Q: Which surface of the target does the binder cover? The target is the phosphate ABC transporter substrate-binding protein from Pseudoalteromonas xiamenensis, perhaps one domain of it, and the binder is a nanobody.
Target sequence: MLLSMSPAVSAEVAVIVHPSNNVALDKAEIERIFLGKSKAFSSGETAIPTNLAAGAATRSEFEDKVLGRTSAQVNAYWAKLVFTGKGTKPKELDSDGQVTEFVAGNVGAIAYVAASSVTGNVKVVATF
Starting nanobody sequence: EVQLVESGGGLVQAGGSLRLSCVASGILSSSTILAWYRQPPGNERDWVATITRNGTSYADSVKGRFTVSRDNAKNTLYLQMNSLEPEDTATYYCWDTKRQIWGQGTLVTVSS

Predicted structure:
Amino acid sequence: MLLSMSPAVSAEVAVIVHPSNNVALDKAEIERIFLGKSKAFSSGETAIPTNLAAGAATRSEFEDKVLGRTSAQVNAYWAKLVFTGKGTKPKELDSDGQVTEFVAGNVGAIAYVAASSVTGNVKVVATF
Amino acid sequence: EVQLVESGGGLVQAGGSLRLSCVASGILSSSTILAWYRQPPGNERDWVATITRNGTSYADSVKGRFTVSRDNAKNTLYLQMNSLEPEDTATYYCWDTKRQIWGQGTLVTVSS
């Protein structure tokens, strides 16, 4: 049998921020923040990027659609930055609910959840 | 190619109600995430509400008074505003979170 894997299910990923954060964000700015290349939003507010735990399907979707990288490539990227003292990995949380709660409580937070999981007092600044 | 056109704004007394519409020129799907924002005179644009396939979210200042909904057959997003206060005076915009496009806005004025 050919490798007849079903086409990957395209699950939309919503990038969320605290309601008080009024900056406009495009894909490139989000990428720079999550790769540690930008430490602040264009407003000057410190950015606090937050990941889901390794292995989460939504994290893999975000890495592919927004970062243009596989999970292995992202892991290698951060391993090098951390080892050379040039960056700190984003914090990790275990669920979309924990991510949403963190973002709702922290003015500089930026994170992602499955688009179907958007709830609570957070605002969506981009969908992928 | 998608354009968003807001309507339904106007002058209303405090305590009153108003329903805003945002019509999209393209096709909306149930998975499209749409939002309402508002810009009070002389101020920045503030987030009001978001609607997704599975739910809604609201800024604290409007929770319990405003309801966002959608009619995909009509490609229309709605904002039902109840118990209006003078602080709700603003130009209201709809926003497509994926295409990152704004409508032209509709003015709501709430008199005391």

A: It covers a late strand of the target, Lys123 to Thr127, the loop before it, a short helical stretch at Ala115 and Ser116, and loops around Glu12, Pro19 and Leu25. Numbers simply count along each chain. In the nanobody's CDR3, Thr97 pairs with the target's Thr127 through backbone and side chain, Lys98 forms a salt bridge with Glu12, and Gln100 hydrogen-bonds to the backbone of Leu25 and Val125. In CDR2, Asn54 hydrogen-bonds to the backbone of Ser116, and Thr52 rests on Val118. Ile33 and Trp47 add nonpolar contact. All of this, the binding outcomes included, is inferred from predicted structures; nothing has been measured.

Q: I only have budget for variants that improve binding. Does a candidate with leucine in place of both Arg53 and Asn54, neighbors in CDR2, qualify?

A: It doesn't; predicted binding goes down. Arg53 only grazes the target's Ser116, and its leucine finds no steady contact. Leu54 still packs against Ser116 and Ser117 but gives up Asn54's hydrogen bond to the Ser116 backbone. That loss may matter, since leucine's side chain cannot hydrogen-bond, though the pair doesn't show which substitution is responsible.

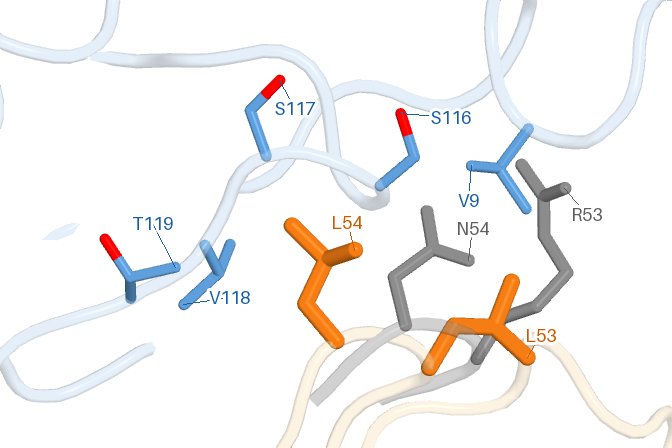
Leucine in place of Arg53 and Asn54, with old side chains in gray, new ones in orange and the target's Val9, Ser116, Ser117, Val118 and Thr119 in blue. Only one of the repeated predictions is pictured each time, with dashes for its possible hydrogen bonds; the text follows the consensus of the predictions, so the two can differ.

Q: Is serine in place of Gly55, also in CDR2, a gain-of-affinity substitution?

A: No, it is predicted to reduce affinity by a large margin. Gly55 has no steady contact with the target, and the model finds no reliable placement for the serine variant. The contacts therefore don't explain the drop.

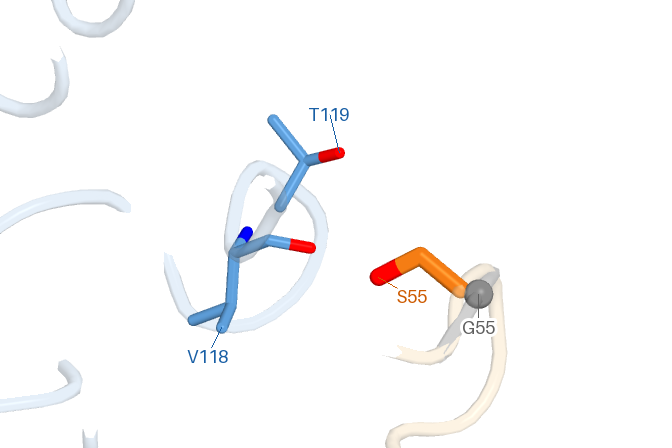
Serine in place of Gly55, laid onto the earlier design's pose, near the target's Val118 and Thr119.

Q: Would a candidate with leucine in place of Asn54 alone bind the target less well than the reference?

A: Yes, far less well, by prediction. Asn54 holds the Ser116 backbone in the reference, while the leucine variant has no dependable modelled pose. Losing a polar side chain that hydrogen-bonds is a plausible reason. This single substitution implicates position 54, yet the earlier pair fell less far, so the size of the effect is uncertain.

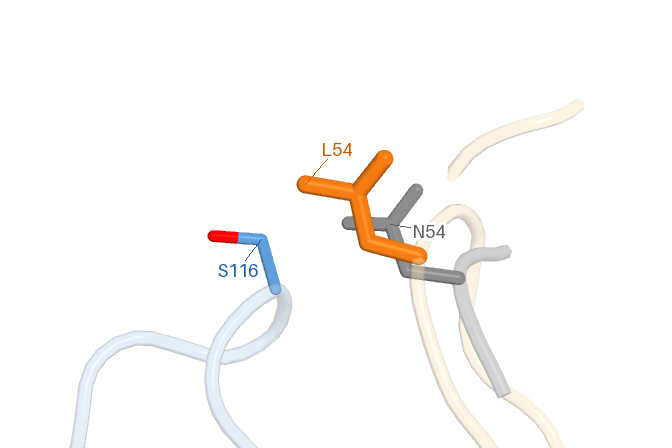
Leucine in place of Asn54, near the target's Ser116.

Q: Rank this candidate against the reference: leucine in place of Arg53, asparagine in place of Tyr58, and alanine in place of Thr97. Which binds the target more strongly?

A: The reference, by a wide margin in the predictions. Tyr58 makes only slight contact with the target's Gly120 and Asn121, but Thr97 packs on Val124 and hydrogen-bonds to Thr127. Alanine has no hydroxyl to replace that side-chain bond, which may contribute. With three changes and no trustworthy pose, none can be singled out.

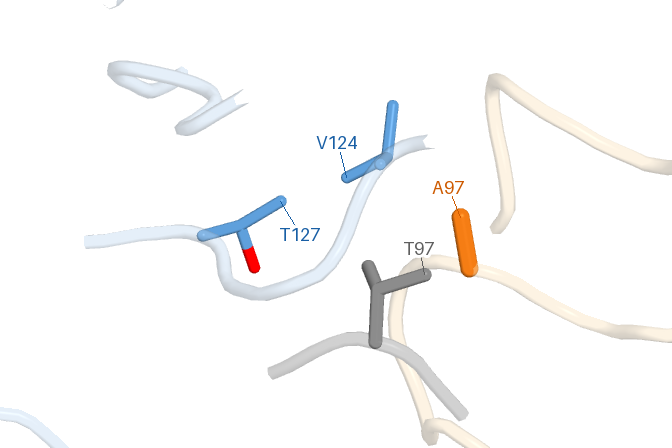
Alanine in place of Thr97, near the target's Val124 and Thr127.

Q: My budget still covers only improvements. Does histidine in place of Ser57, at the end of CDR2, qualify?

A: It doesn't; predicted binding drops sharply. Ser57 lies lightly against the target's Thr119, Gly120 and Val122, and the histidine variant has no confident placement there. Histidine is much bulkier than serine, so size is a possible cause.

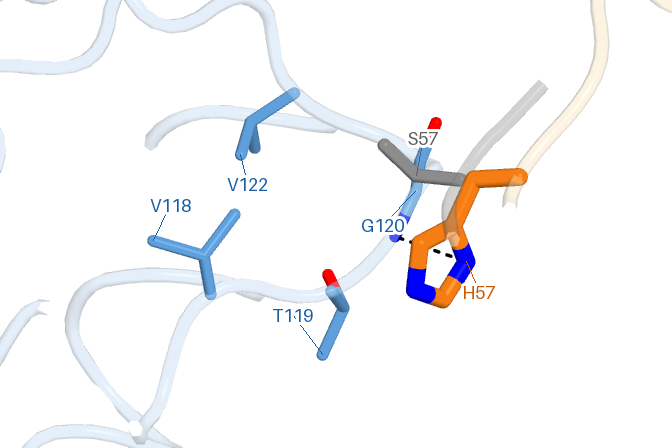
Histidine in place of Ser57, near the target's Val118, Thr119, Gly120 and Val122.

Q: Is the pair of glutamine in place of Thr50 and histidine in place of Arg53 a gain-of-affinity change?

A: Yes, predicted affinity improves, and the pair becomes the reference. Thr50 merely brushes the target's Val124; Gln50 hydrogen-bonds to the backbone of Val122 and Val124. His53 bonds to the backbone of Ala115 and packs on Ala115 and Ser116. Longer polar reach at position 50 may help, but the two changes are not separated. There are costs too: Lys98 no longer packs on Thr127, and Gln100 loses its bond to Val125.

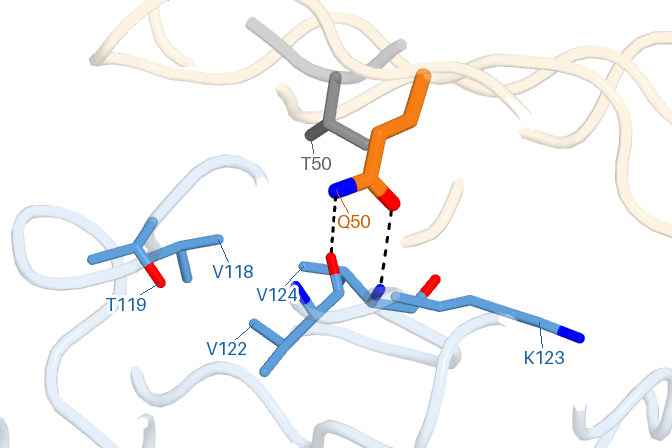
Glutamine in place of Thr50, near the target's Val118, Thr119, Val122, Lys123 and Val124.

Q: From that reference, take serine in place of His53, Gly55 and Thr97 together. Would this candidate bind less well?

A: No, it is expected to bind better, and it becomes the reference. Ser53 gives up histidine's contacts. Ser55 gains a hydrogen bond to the target's Val118 backbone and packs on Thr119. Ser97 sheds Thr97's packing on Val124, Val125 and Ala126 but keeps both hydrogen bonds to Thr127, as its hydroxyl would allow. The gain belongs to the trio. Serine at 55 fared badly alone in the starting design, so its effect may depend on its surroundings.

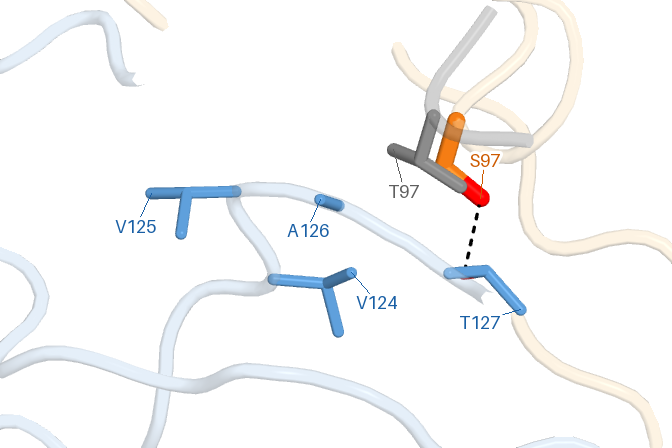
Serine in place of Thr97, near the target's Val124, Val125, Ala126 and Thr127.

Q: Rank the next candidate against this reference: isoleucine in place of Thr52, with aspartate in place of both Ser57 and Ser97. Which is stronger?

A: The reference is, with a large predicted gap. It has Thr52 on the target's Val118, Ser57 on Gly120 with a bond to the Val122 backbone, and Ser97 paired with Thr127. The variant has no reliable pose. Two new negative charges among largely uncharged neighbors could be unfavorable, but the substitutions can't be told apart.

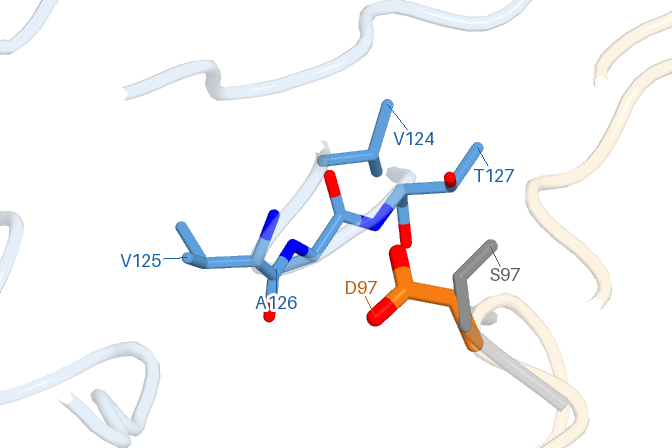
Aspartate in place of Ser97, laid onto the earlier design's pose, near the target's Val124, Val125, Ala126 and Thr127.

Q: Does glutamine in place of Asn54, with arginine in place of both Ser57 and Ser97, qualify as an improvement?

A: It doesn't; binding is predicted to fall steeply. All three positions touch the target in the reference, with Asn54 bonded to the Ser116 backbone, and the variant yields no settled arrangement. Arginine is far larger than serine, so crowding is one possibility. Blame stays with the group.

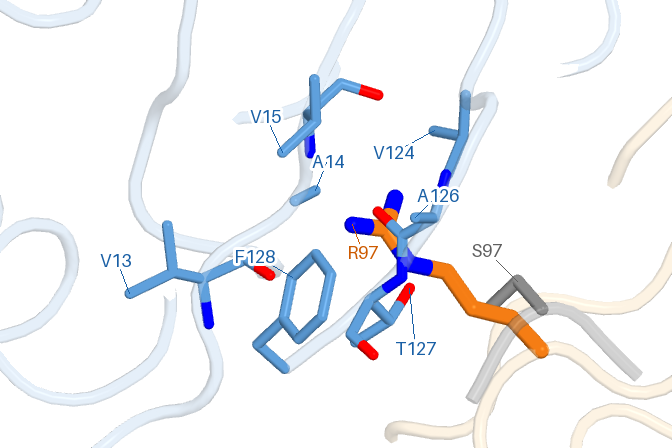
Arginine in place of Ser97, laid onto the earlier design's pose, near the target's Val13, Ala14, Val15, Val124, Ala126, Thr127 and Phe128.

Q: Is asparagine in place of Ser57, on its own, a gain-of-affinity substitution?

A: No, predicted affinity goes down. Asn57 keeps the hydrogen bond to the target's Val122 backbone and adds others to Asn121 and the Gly120 backbone, but no longer packs on Gly120. Elsewhere, Gln50 loses its packing on Val124 while Trp95 gains some there. More hydrogen bonds accompany a worse result, so the contacts give no clear explanation.

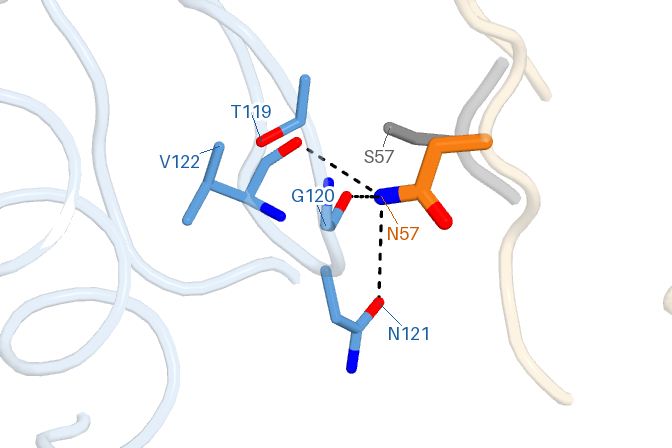
Asparagine in place of Ser57, near the target's Thr119, Gly120, Asn121 and Val122.

Q: Would isoleucine in place of Ser97, again a single change, bind less well than the reference?

A: Yes, much less well, according to the predictions. Ile97 packs on the target's Val124 and Ala126, but both hydrogen bonds to Thr127 disappear, including the backbone pairing. Trp95 also comes off Val125. Isoleucine has no hydroxyl, and its added nonpolar contact apparently doesn't compensate.

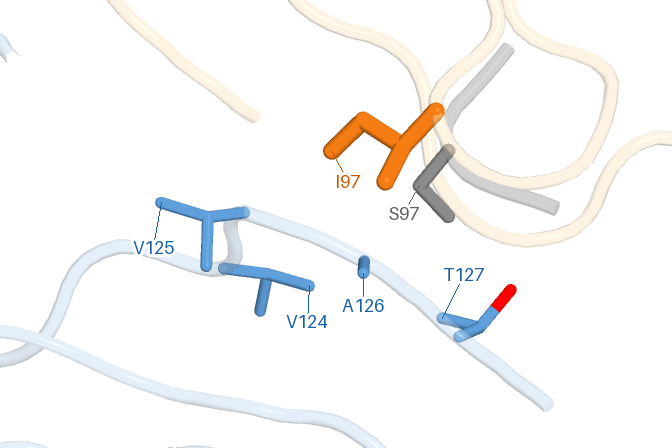
Isoleucine in place of Ser97, near the target's Val124, Val125, Ala126 and Thr127.

Q: Rank threonine in place of Ser57, aspartate in place of Trp95, and leucine in place of Gln100 against the reference. Which binds more strongly?

A: The reference, again by a wide predicted margin. Its Trp95 packs on the target's Val125, and Gln100 lies lightly against Leu25, Val125 and Ala126. The triple variant has no convincing pose. Swapping a large aromatic for a charged group beside a valine is a likely handicap, though its share of the loss is unknown.

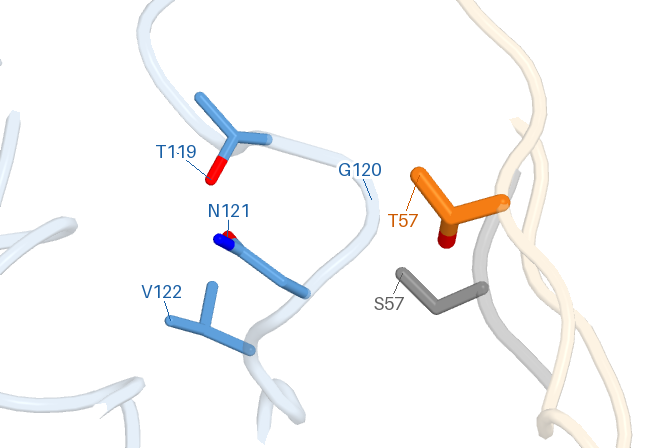
Threonine in place of Ser57, near the target's Thr119, Gly120, Asn121 and Val122.

Q: Does alanine in place of Ser57 earn a place in the budget?

A: It qualifies; predicted binding goes up, and alanine is carried forward in the reference. Ala57 still packs on the target's Gly120 but drops the side-chain bond to the Val122 backbone. That bond seems dispensable, and a small nonpolar side chain may simply suit this spot better.

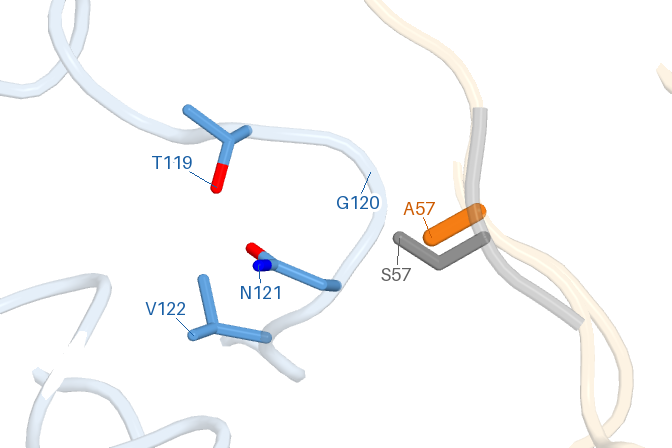
Alanine in place of Ser57, near the target's Thr119, Gly120, Asn121 and Val122.

Q: Is arginine in place of Ser30, in CDR1, a gain-of-affinity substitution?

A: No, predicted affinity is about unchanged, and the reference stays. Neither Ser30 nor Arg30 has a steady contact with the target, which fits the flat result.

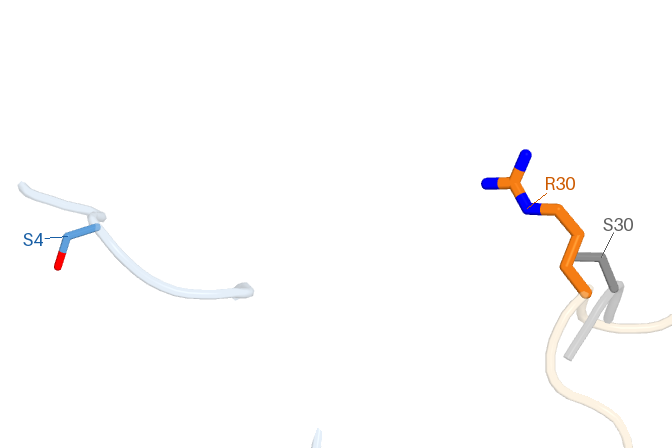
Arginine in place of Ser30, near the target's Ser4.

Q: Would a candidate with aspartate in place of Asn54, tyrosine in place of Ser97 and tryptophan in place of Lys98 bind less well?

A: Yes, far less well, as modelled. In the reference, Lys98 forms a salt bridge with the target's Glu12 and packs on Thr127. Tryptophan has no positive charge to keep that bridge, a probable weakness. The other two changes also hit contact positions, and without a credible pose their effects stay mixed.

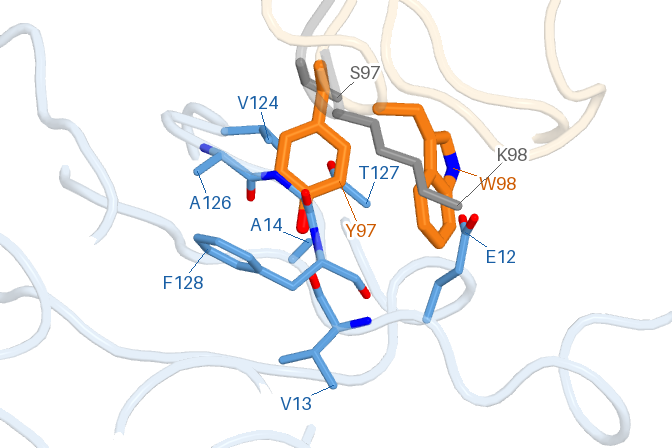
Tyrosine in place of Ser97 and tryptophan in place of Lys98, laid onto the earlier design's pose, near the target's Glu12, Val13, Ala14, Val124, Ala126, Thr127 and Phe128.

Q: Rank phenylalanine in place of Leu28, valine in place of Ile33, and arginine in place of Ser97 against the reference. Which is stronger?

A: The reference, by a large predicted margin. Leu28 has no steady contact, Ile33 packs on the target's Val124, and Ser97 pairs with Thr127. The variant can't be placed confidently. Arginine's bulk and charge at 97 may be a problem, but it has only been seen alongside other changes.

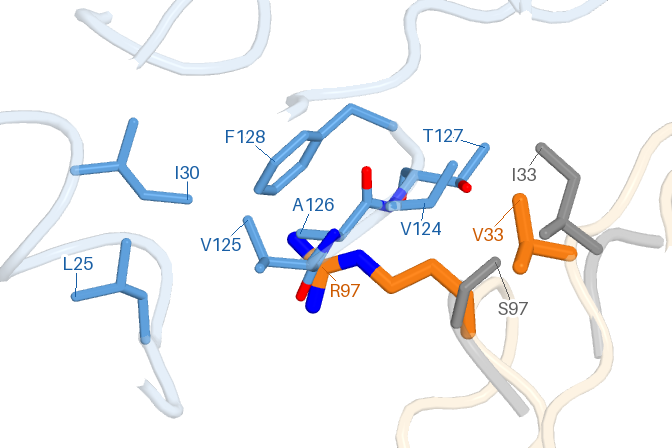
Arginine in place of Ser97 and valine in place of Ile33, laid onto the earlier design's pose, near the target's Leu25, Ile30, Val124, Val125, Ala126, Thr127 and Phe128.

Q: Which design is best overall, and what does this target want from a binder?

A: The best is the reference that gained Ala57. It differs from the start by Gln50, Ser53, Ser55, Ala57 and Ser97, and is predicted to bind far better.
Final nanobody sequence: EVQLVESGGGLVQAGGSLRLSCVASGILSSSTILAWYRQPPGNERDWVAQITSNSTAYADSVKGRFTVSRDNAKNTLYLQMNSLEPEDTATYYCWDSKRQIWGQGTLVTVSS

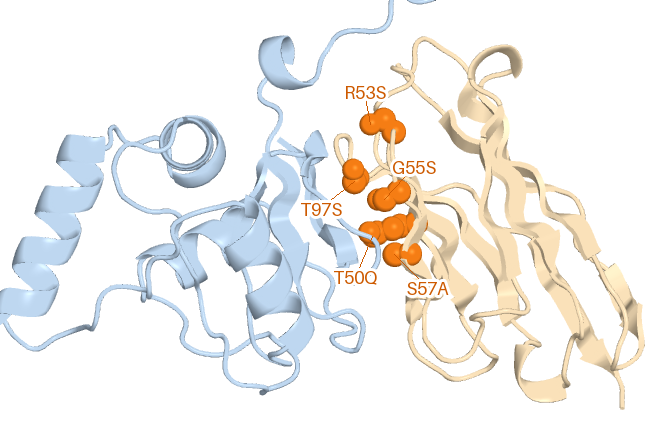
The whole final complex, with the target in pale blue, the binder in pale orange and the side chains that differ from the start as orange spheres.

Q: What should a designer take from it?

A: The predictions favor a small hydroxyl side chain at 97, able to bond with the target's Thr127. Serine works within a successful trio, isoleucine alone fails badly, and alanine, aspartate, arginine and tyrosine appear only in failed groups. At 57, they favor small and nonpolar: alanine helps alone, while histidine and asparagine hurt alone. Asparagine is the choice to keep at 54, facing the Ser116 backbone; leucine there is costly.

Glutamine at 50 and serine at 55 are promising for the backbone around Val118 to Val124, but each gained ground only in company, and serine at 55 failed in the starting design. Position 53 looks tolerant, since the final serine touches nothing steadily.

Keeping Lys98 opposite Glu12, Gln100 by Leu25 and Val125, and the packing of Ile33, Trp47, Thr52 and Trp95 is sensible, though no single substitution tests any of them. What the predictions advise against is bulk at 57 and trading the Thr127 hydrogen bonds for greasy contact at 97.